Antibody variants against a bacterial YfbM family protein

Target, the YfbM family protein: MGMSGNYFRTSESTVEKIRRGEIALSDLIYDKAEKEHIVDIDKAWHAIQFTLTGASYGGDDDNIFSRLVLSGNTLLEEDDDEFSSMLMAVPDVKALAAALALLTQEDFRERFNVQEMLENQIYPVTEDDDEEDFFEYVWDAVEELKEFFDDAAREGQAVIFYVM

Starting Fv, with heavy (HC) and light (LC) chains each numbered sequentially: VH: EVQLVQSGAEVKKPGSSVKVSCKASGYTFDDYFISWVRQAPGQGLEWMGVILPFNGFTNYAQKFQGRVTITADESTSTAYMELSSLRSEDTAVYYCARYGEKPSKDLAYWGQGTLVTVSS VL: NFMLTQPHSVSESPGKTVTISCTRSSGSIRSYSVQWYQQRPGSAPTTVIYENDERPSGVPDRFSGSIDSSSNSASLTISGLKTEDEADYYCQSSTLNSSSMVFGGGTKLTVL

The two are predicted to dock like this:
């Protein structure tokens, strides 16, 4: 997965159209008019997943951050899912926005552990990475997600996570 | 000045419900988390739940899940806590409290408290 | 979930120093910040420490907070004890979902 993680915020009605096959996700994420509704967090997504959940995929149901990245709540059937897309419904978007609003850099730093990421094969961590530079790279992505989810929650929108 | 003014004391029978109001002033109501915290006589503080008014997000302590409903009315800048199926052990002072500035997690401003007495 | 455990009571003489502990049962005490509240009889609580060691405006610098990872605990320290410091004190922290809170059981401070 030489892969960028992306988030697309849209209406519940648009999500239903995608699920019914009336429009393709690709029709929207490549549409220039939708550019302001997409955030690209580059290669930070796996480190965010691991730092906030302690797992490389999924996590405890009691931890709302298990729904932020690799939730397992797939948007489409496996054969139809070109982008490995995950759906965050409106209630989860609101809960994620609230949790992200209260997440401090210190809270994140206390959980951020490059050695554990290496041991768990977290993409794209290598032994050559400067820990503070990598922390700042990942934290910058978290700050972008704070703004993105705040906007989505204010508009009553669903969010789709996808990998390109 | 941030102020939280709560409704007056109530006496309730077991099995009934109570709805306590918390009228906020001196700040932008929608932008801040409000928690409800209760304190039984001679006991400690117990968190019940939270609301973020601008998006309607709520989260409740597991102990109260299914009995508590927290709401907000943006037009009156008022939060409400409703507790149903009351028992004698629900006798307590009920507080609303506003969080500090994001991302702070402290309860920076408190209402005066509302005594709810549940007796047969 | 986790619990925060405080001593039920502490006492000390005016002018002395007292420390109130707050021990977290599971997960690291550093996972989320610790707040401390003072509650006088008949009044709502007020914040004396937030973010482990920060004082709100108006709280004297004789109030201080600290974290100890080895004991998995937080501490509120009050130096130069005054009779007006007699109150109940509560620690508070969060789960990973910062919208949830847990309070300690409370500590009654008596100033003799």
């Amino acid at each position: 997965m030489g892969m960028s993680g992306n988030y697309f915020r849209t209406s519940e009605s648009t999500v239903e159209k995608i699920r019914r096959g009336e429009i393709a996700l690709s029709d929207l994420i490549y549409d220039k008019a939708e550019k302001e509704h997409i955030v690209d967090i580059d290669k930070a997504w796996h480190a965010i997943q691991f730092t906030l959940t302690g797992a490389s995929y999924g996590g405890d149901d009691d931890n709302i951050f298990s729904r932020l990245v690799l939730s397992g709540n797939t948007l489409l059937e496996e054969d139809d899912d070109e982008f490995s897309s995950m759906l965050m419904a409106v209630p989860d978007v609101k809960a994620l926005a609230a949790a992200l609003a209260l997440l401090t850099q210190e809270d994140f730093r206390e959980r951020f552990n490059v050695q554990e990421m290496l041991e768990n094969q977290i993409y794209p961590v290598t032994e050559d990475d400067d820990e503070e530079d990598f922390f700042e790279y990942v934290w910058d992505a978290v700050e972008e997600l704070k703004e993105f989810f705040d906007d989505a929650a204010r508009e009553g929108q669903a969010v789709i996570f996808y990998v390109m | 000045e941030v102020q939280l003014v709560q409704s007056g004391a109530e006496v309730k029978k077991p099995g009934s419900s109570v709805k306590v109001s918390c009228k906020a002033s001196g700040y932008t109501f929608d932008d801040y988390f409000i928690s409800w915290v209760r304190q039984a006589p001679g006991q400690g503080l117990e968190w019940m739940g939270v609301i973020l008014p601008f998006n309607g997000f709520t989260n409740y302590a597991q102990k109260f899940q299914g009995r508590v409903t927290i709401t907000a009315d943006e037009s009156t800048s008022t939060a409400y806590m409703e507790l149903s199926s009351l028992r004698s052990e629900d006798t307590a002072v009920y507080y609303c409290a506003r969080y500090g500035e994001k991302p702070s997690k402290d309860l920076a401003y408190w209402g005066q408290g509302t005594l709810v007495t549940v007796s047969s | 979930n986790f619990m925060l455990t405080q001593p039920h009571s502490v006492s000390e003489s005016p002018g002395k120093t007292v420390t109130i502990s707050c021990t977290r049962s599971s997960g690291s005490i550093r996972s989320y910040s610790v707040q401390w509240y003072q509650q006088r009889p008949g009044s709502a609580p007020t914040t004396v420490i937030y973010e482990n060691d920060e004082r709100p405006s108006g709280v004297p610098d004789r109030f201080s907070g600290s974290i100890d990872s080895s004991s998995n605990s937080a501490s509120l320290t009050i130096s130069g004890l005054k009779t007006e410091d007699e109150a109940d004190y509560y620690c508070q922290s969060s789960t990973l979902n910062s919208s949830s809170m847990v309070f300690g059981g409370g500590t009654k401070l008596t100033v003799l």

All structures and binding effects here are computed predictions, not measurements.

1. Q: HC Pro103 in CDR-H3 rests against target Leu102 and Thr104. Is the HC p.Pro103Arg variant predicted to bind more strongly than the starting design, the first incumbent? A: No, it appears to bind far more weakly, and no reliable complex emerges. Proline probably supplies a compact contact and a loop rigidity that long, charged arginine cannot.

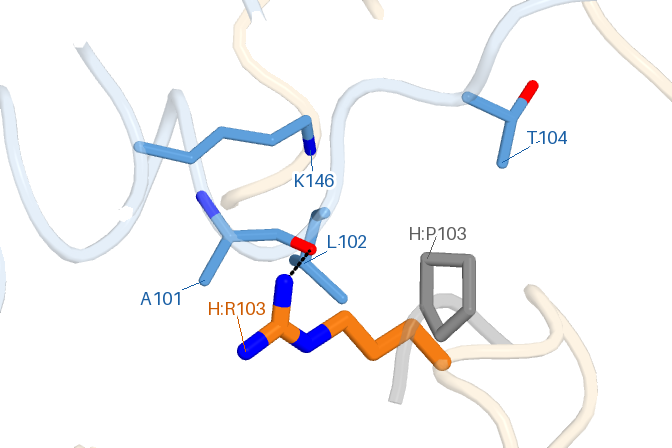
HC p.Pro103Arg near target Ala101, Leu102 and Thr104, with the old side chain gray, the new one orange and target residues blue. Throughout, dashed lines are the polar contacts of just the one model drawn; a bond that most other predictions lack is treated as absent in the text.

2. Q: HC Phe33 in CDR-H1 covers target Ala98 and Leu102, and LC Ser98 in CDR-L3 meets the same leucine. Would HC p.Phe33Val + LC p.Ser98Val weaken or strengthen the modelled grip? A: Weaken it greatly, leaving the binder's placement uncertain. Losing the ring may uncover a hydrophobic patch, though either mutation could be responsible.

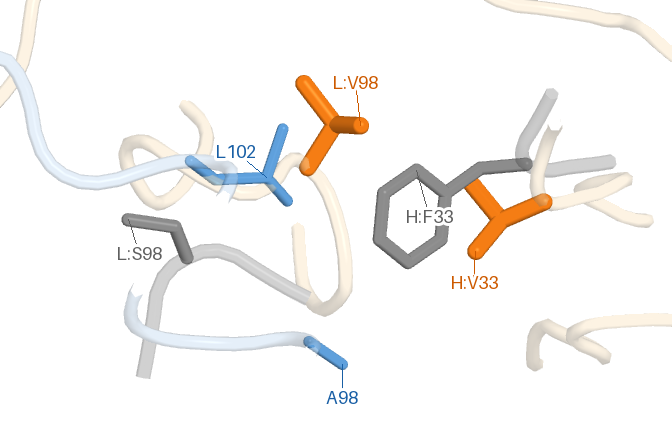
HC p.Phe33Val + LC p.Ser98Val, overlaid on the incumbent's pose beside target Ala98 and Leu102.

3. Q: HC Phe57 in CDR-H2 lies along target Lys94, Ala95 and Ala98, while LC Asn97 in CDR-L3 grazes target Ile64 and Ala99. Does HC p.Phe57Lys + LC p.Asn97Leu weaken or strengthen predicted binding? A: It weakens it sharply. No dependable pose results. A positive charge beside target Lys94 is a plausible liability, but its effect is not isolated.

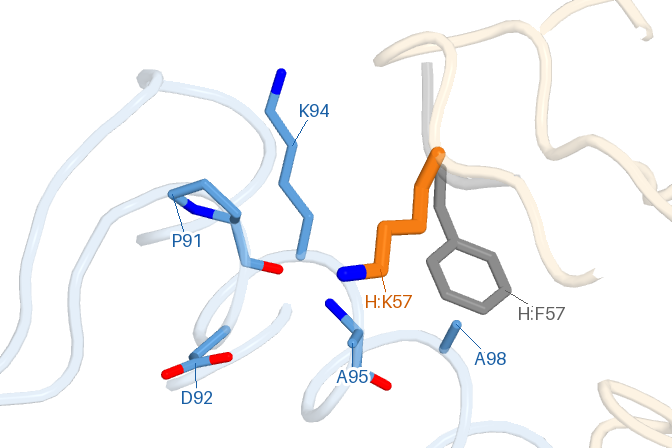
HC p.Phe57Lys, overlaid on the incumbent's pose beside target Lys94, Ala95 and Ala98.

4. Q: HC Phe33 and HC Pro103 both touch target Leu102. Does HC p.Phe33Tyr + HC p.Pro103Leu weaken computed binding? A: Yes, severely, and the model cannot settle on a complex. The added hydroxyl may suit the nonpolar patch poorly, or leucine may unsettle CDR-H3.

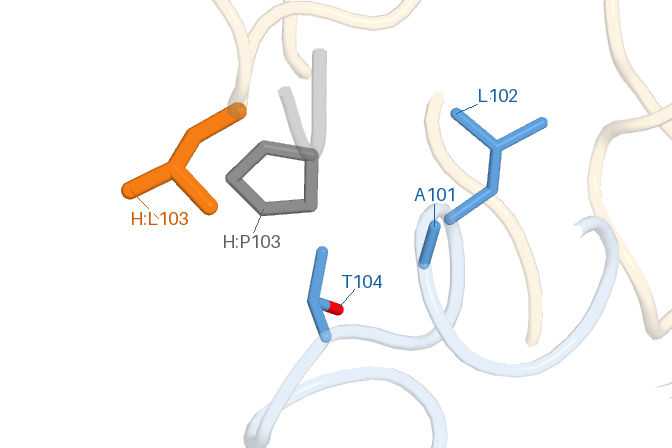
HC p.Pro103Leu, overlaid on the incumbent's pose beside target Ala101, Leu102 and Thr104.

5. Q: HC Phe57 contacts the target helix around Ala95, and LC Ser98 touches target Leu102. Would HC p.Phe57Lys + LC p.Ser98Ala tighten or loosen the predicted grip? A: Loosen it greatly, with no trustworthy pose. Two losses sharing the lysine suggest that this helix prefers the aromatic ring, although each includes another mutation.

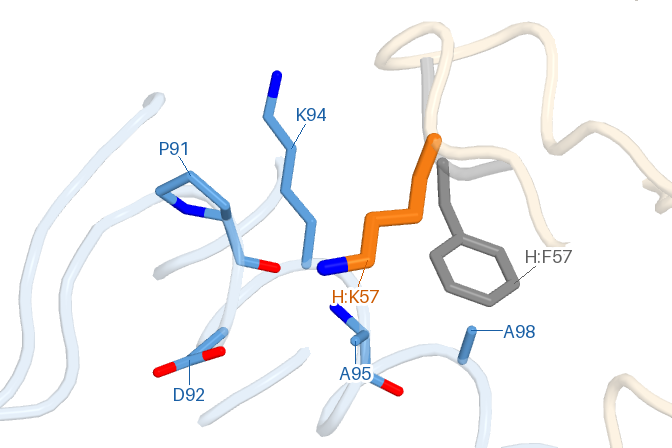
HC p.Phe57Lys, overlaid on the incumbent's pose near target Asp92, Lys94, Ala95 and Ala98.

6. Q: LC Ser31 in CDR-L1 hydrogen-bonds through its backbone to target Arg111, and LC Ser98 meets target Leu102. Is the LC p.Ser31Asn + LC p.Ser98Ala variant predicted to bind more strongly? A: No, it appears much weaker. Its contacts cannot be read reliably. Asparagine might disturb the backbone bond, or the hydroxyl of LC Ser98 might be missed.

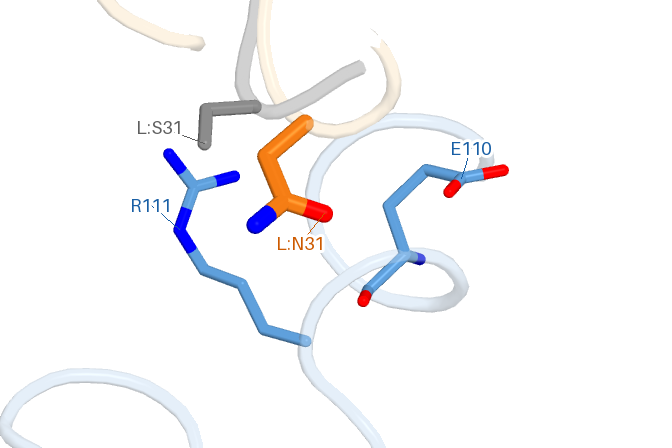
LC p.Ser31Asn, overlaid on the incumbent's pose beside target Glu110 and Arg111.

7. Q: The HC Phe33 ring spans target Ala98 and Leu102. Would HC p.Phe33Ile alone weaken or strengthen the modelled grip? A: Weaken it drastically, and no convincing complex forms. Isoleucine is also hydrophobic, so the ring's size and flat shape probably matter.

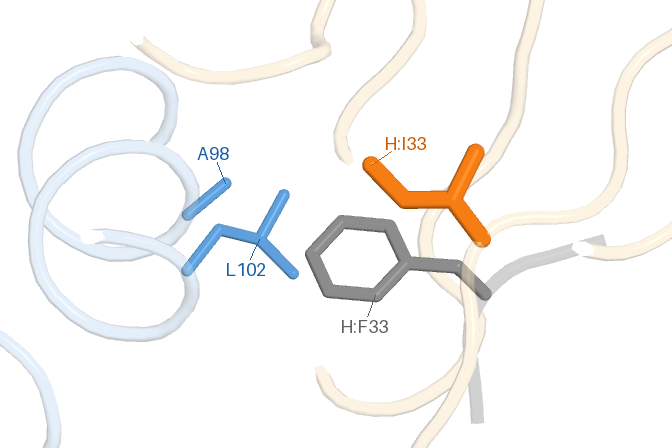
HC p.Phe33Ile with target Ala98 and Leu102.

8. Q: LC Glu54 in CDR-L2 has no consistent contact with the target. Does LC p.Glu54Lys weaken or strengthen predicted binding? A: It strengthens it, and this variant becomes the incumbent. The lysine makes no steady contact either, though HC Phe33 now reaches target Ala101. Local contacts do not explain the gain, but the charge reversal may suit this acidic target at a distance.

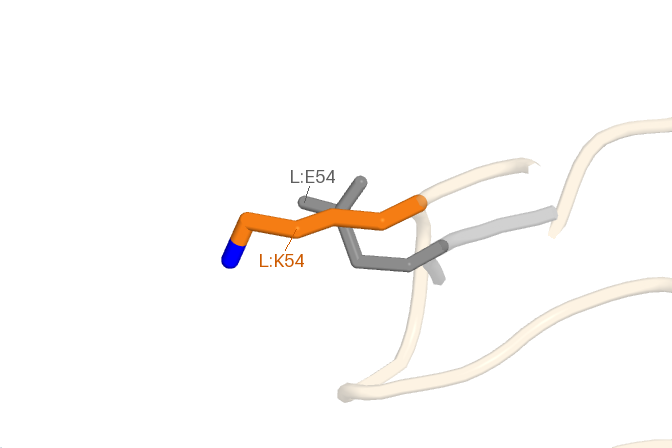
LC p.Glu54Lys, with no target residue close enough to draw.

9. Q: HC Lys102 in CDR-H3 touches target Ala101 and sits near the like charge of target Arg154. LC Ser99 in CDR-L3 only brushes target Ala98, Ala99 and Leu102. Does HC p.Lys102Ile + LC p.Ser99Val weaken computed binding? A: No, it strengthens it, and both mutations carry forward. Isoleucine keeps the alanine contact without the repulsion, while valine settles against all three residues that serine brushed. LC Asn97 gains a backbone-to-backbone hydrogen bond with target Ile64, and HC Phe33 loses target Ala101. Either mutation could improve the match to this nonpolar helix face.

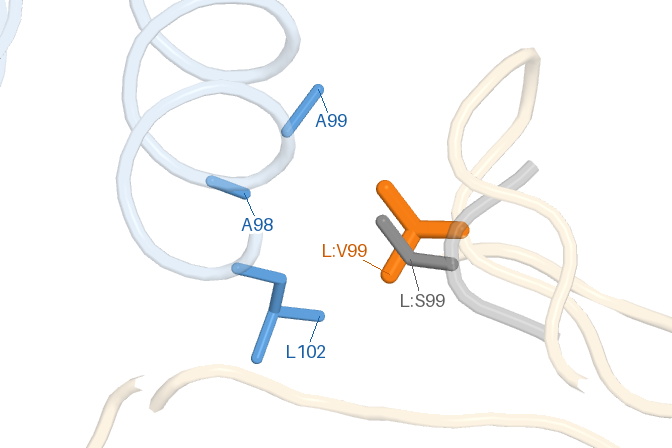
LC p.Ser99Val with target Ala98, Ala99 and Leu102.

10. Q: LC Asn97 now touches target Asn63 and bonds to target Ile64, while LC Val99 covers target Ala98, Ala99 and Leu102. Would LC p.Asn97Leu + LC p.Val99Ser tighten or loosen the predicted grip? A: Loosen it greatly. Both new residues merely skim the target, and the backbone bond disappears, although LC Leu96 picks up target Asn63. CDR-L3 seems to lose two footholds at once.

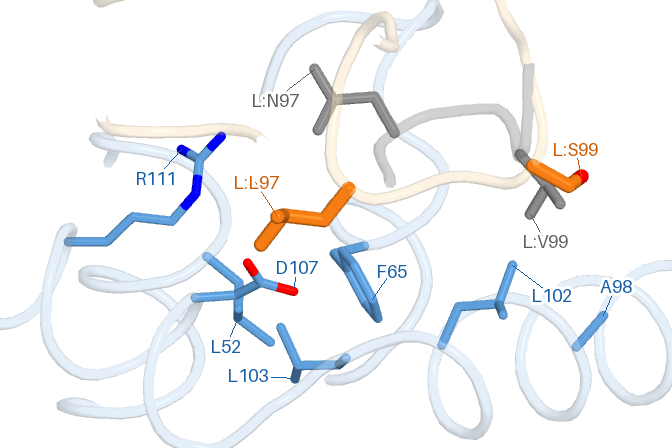
LC p.Asn97Leu + LC p.Val99Ser with target Phe65, Ala98, Leu102 and their neighbours.

11. Q: HC Ser104 in CDR-H3 grazes target Leu102, and LC Arg30 in CDR-L1 forms a salt bridge with target Glu110. Is the HC p.Ser104Arg + LC p.Arg30Ser variant predicted to bind more strongly? A: No, it appears comparable, so the incumbent stays. Each new residue makes only glancing contact with the old partner. The salt bridge looks dispensable, unless the added arginine offsets its loss.

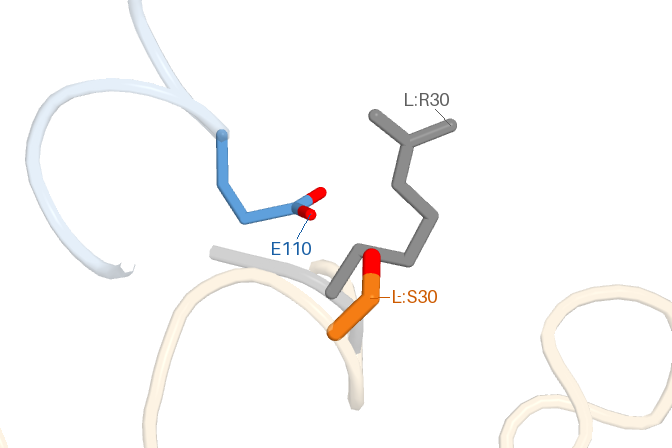
LC p.Arg30Ser with target Glu110.

12. Q: HC Lys105 in CDR-H3 leans on target Leu102, hydrogen-bonds to its backbone and forms a salt bridge with target Asp107. LC Arg30 pairs with target Glu110. Would HC p.Lys105Val + LC p.Arg30His weaken or strengthen the modelled grip? A: Weaken it severely, leaving no credible pose. Valine can make neither of lysine's polar links. Since variant 11 tolerates losing LC Arg30, the lysine's removal is the likelier cause.

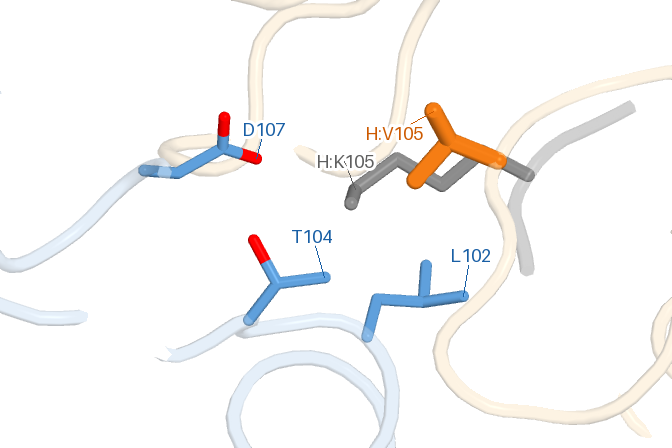
HC p.Lys105Val with target Leu102, Thr104 and Asp107.

13. Q: LC Arg30 pairs with target Glu110, while LC Leu96 in CDR-L3 nestles among target Phe65, Leu103, Asp107 and Arg111. Does LC p.Arg30Phe + LC p.Leu96Ala weaken or strengthen predicted binding? A: It weakens it. Phenylalanine touches the glutamate without a salt bridge, and alanine offers only a backbone hydrogen bond to target Arg111. LC Asn97 also loses target Asn63 and trades its bond with target Ile64 for simple contact. The lost leucine packing may account for much of the decline.

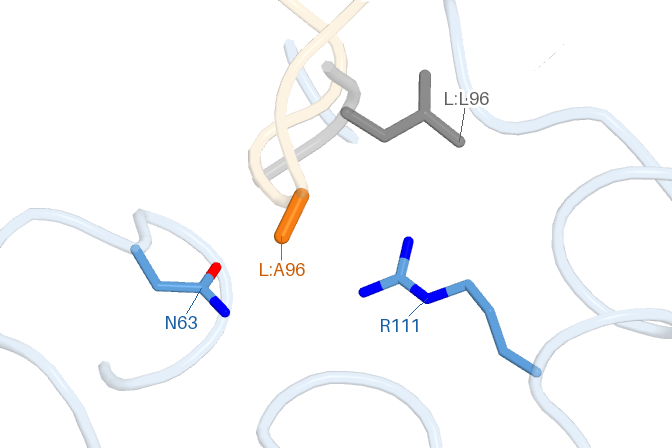
LC p.Leu96Ala beside target Asn63 and Arg111, with the old binder overlaid on the new pose.

14. Q: HC Phe33 still covers target Ala98 and Leu102. Does HC p.Phe33Ala weaken computed binding? A: Yes, by a wide margin, and the binder has no well-defined position. A methyl group presumably leaves most of the ring's space empty, consistent with the need for size and shape suggested by variant 7.

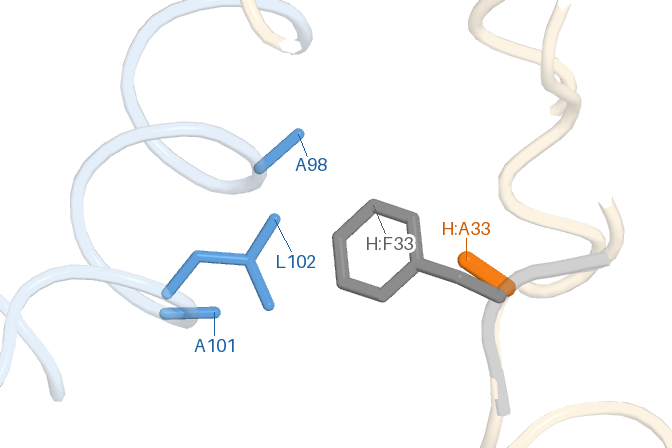
HC p.Phe33Ala, overlaid on the incumbent's pose beside target Ala98, Ala101 and Leu102.

15. Q: In CDR-H2, HC Leu52 contacts target Ala98. HC Asn55 touches target Lys94 and Ala153, hydrogen-bonding to the lysine's backbone and also to that lysine through its own backbone. Would HC p.Leu52Val + HC p.Asn55Ser tighten or loosen the predicted grip? A: Tighten it, and both mutations join the incumbent. Valine scarcely reaches target Ala98, and serine retains only its own backbone bond and its packing with target Lys94. These reduced contacts do not explain the gain, though smaller side chains may let the loop sit more comfortably.

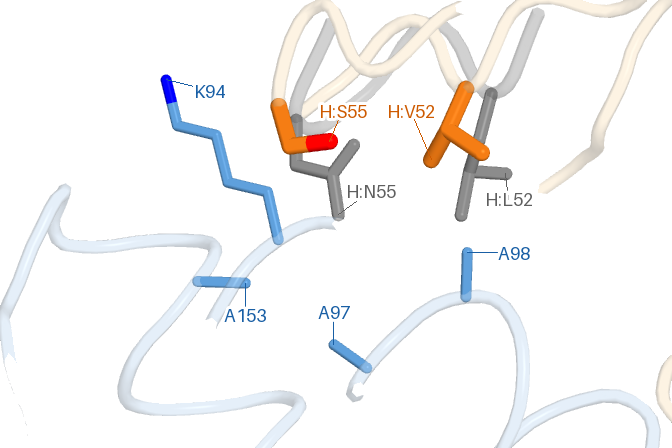
HC p.Leu52Val + HC p.Asn55Ser with target Lys94, Ala97, Ala98 and Ala153.

16. Q: HC Asp31 in CDR-H1 forms a salt bridge with target Arg154, and LC Leu96 now lies against target Leu102 and Asp107. Is the HC p.Asp31Tyr + LC p.Leu96His variant predicted to bind more strongly? A: No, it appears far weaker, without a dependable complex. Tyrosine cannot keep the charge pair, and histidine is more polar than leucine, so either could do the damage.

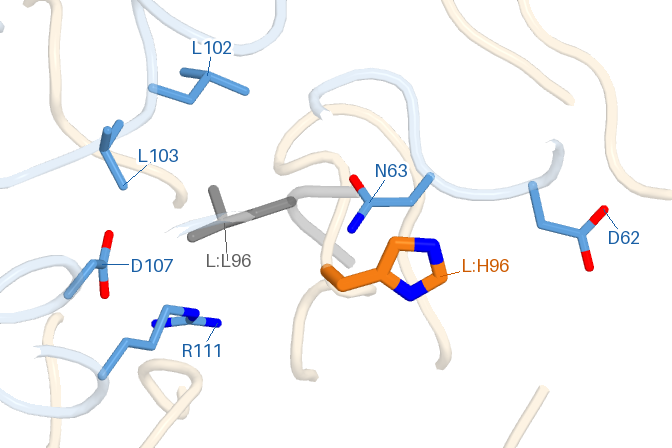
LC p.Leu96His, overlaid on the incumbent's pose beside target Asn63, Leu102, Asp107 and Arg111.

17. Q: LC Asn97 touches target Asn63 and shares a backbone hydrogen bond with target Ile64. Would LC p.Asn97Thr weaken or strengthen the modelled grip? A: Neither, it is essentially unchanged, and the incumbent stays. Threonine preserves both interactions, probably because another small polar residue can support the same backbone arrangement.

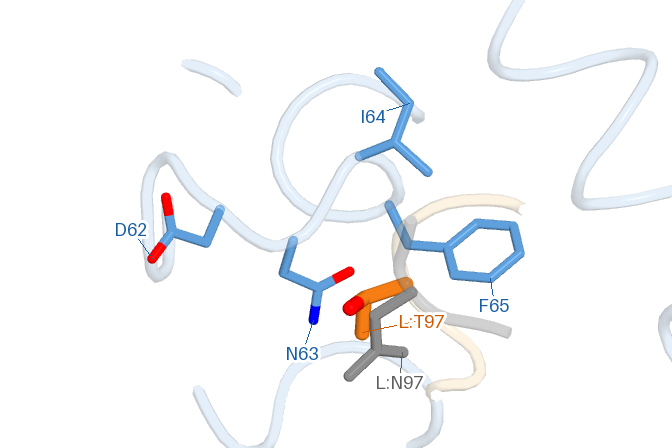
LC p.Asn97Thr with target Asp62, Asn63, Ile64 and Phe65.

The best design overall is variant 15, which is predicted to bind far better than the start. It carries HC p.Leu52Val + HC p.Asn55Ser + HC p.Lys102Ile + LC p.Glu54Lys + LC p.Ser99Val.

Its sequence: VH: EVQLVQSGAEVKKPGSSVKVSCKASGYTFDDYFISWVRQAPGQGLEWMGVIVPFSGFTNYAQKFQGRVTITADESTSTAYMELSSLRSEDTAVYYCARYGEIPSKDLAYWGQGTLVTVSS VL: NFMLTQPHSVSESPGKTVTISCTRSSGSIRSYSVQWYQQRPGSAPTTVIYENDKRPSGVPDRFSGSIDSSSNSASLTISGLKTEDEADYYCQSSTLNSVSMVFGGGTKLTVL

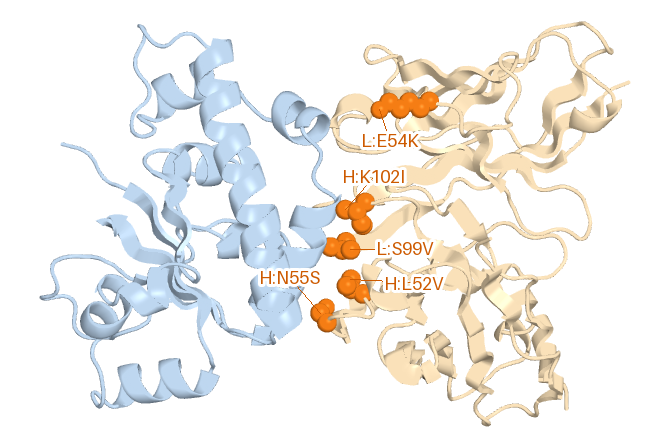
The final complex, with the target pale blue, the binder pale orange and side chains that differ from the start as orange spheres.

The predictions favor a binder that surrounds the nonpolar helix face at target Ala98, Ala99, Ala101 and Leu102. Single mutations make the clearest case for the aromatic ring of HC Phe33 and the compact, rigid HC Pro103. Paired mutations, with less certainty about each member, support an aromatic HC Phe57 and aliphatic side chains at HC Ile102, LC Leu96 and LC Val99.

Around that core, the models favor HC Lys105 facing target Asp107, probably HC Asp31 facing target Arg154, the smaller pair of HC Val52 and HC Ser55, and lysine over glutamate at LC position 54. Asparagine and threonine both serve at LC position 97, while the LC Arg30 salt bridge appears optional. The predictions argue against shrinking the core's hydrophobic side chains, replacing LC Ser31 and LC Ser98 together, or placing positive charges against the nonpolar face or beside target Lys94 and Arg154.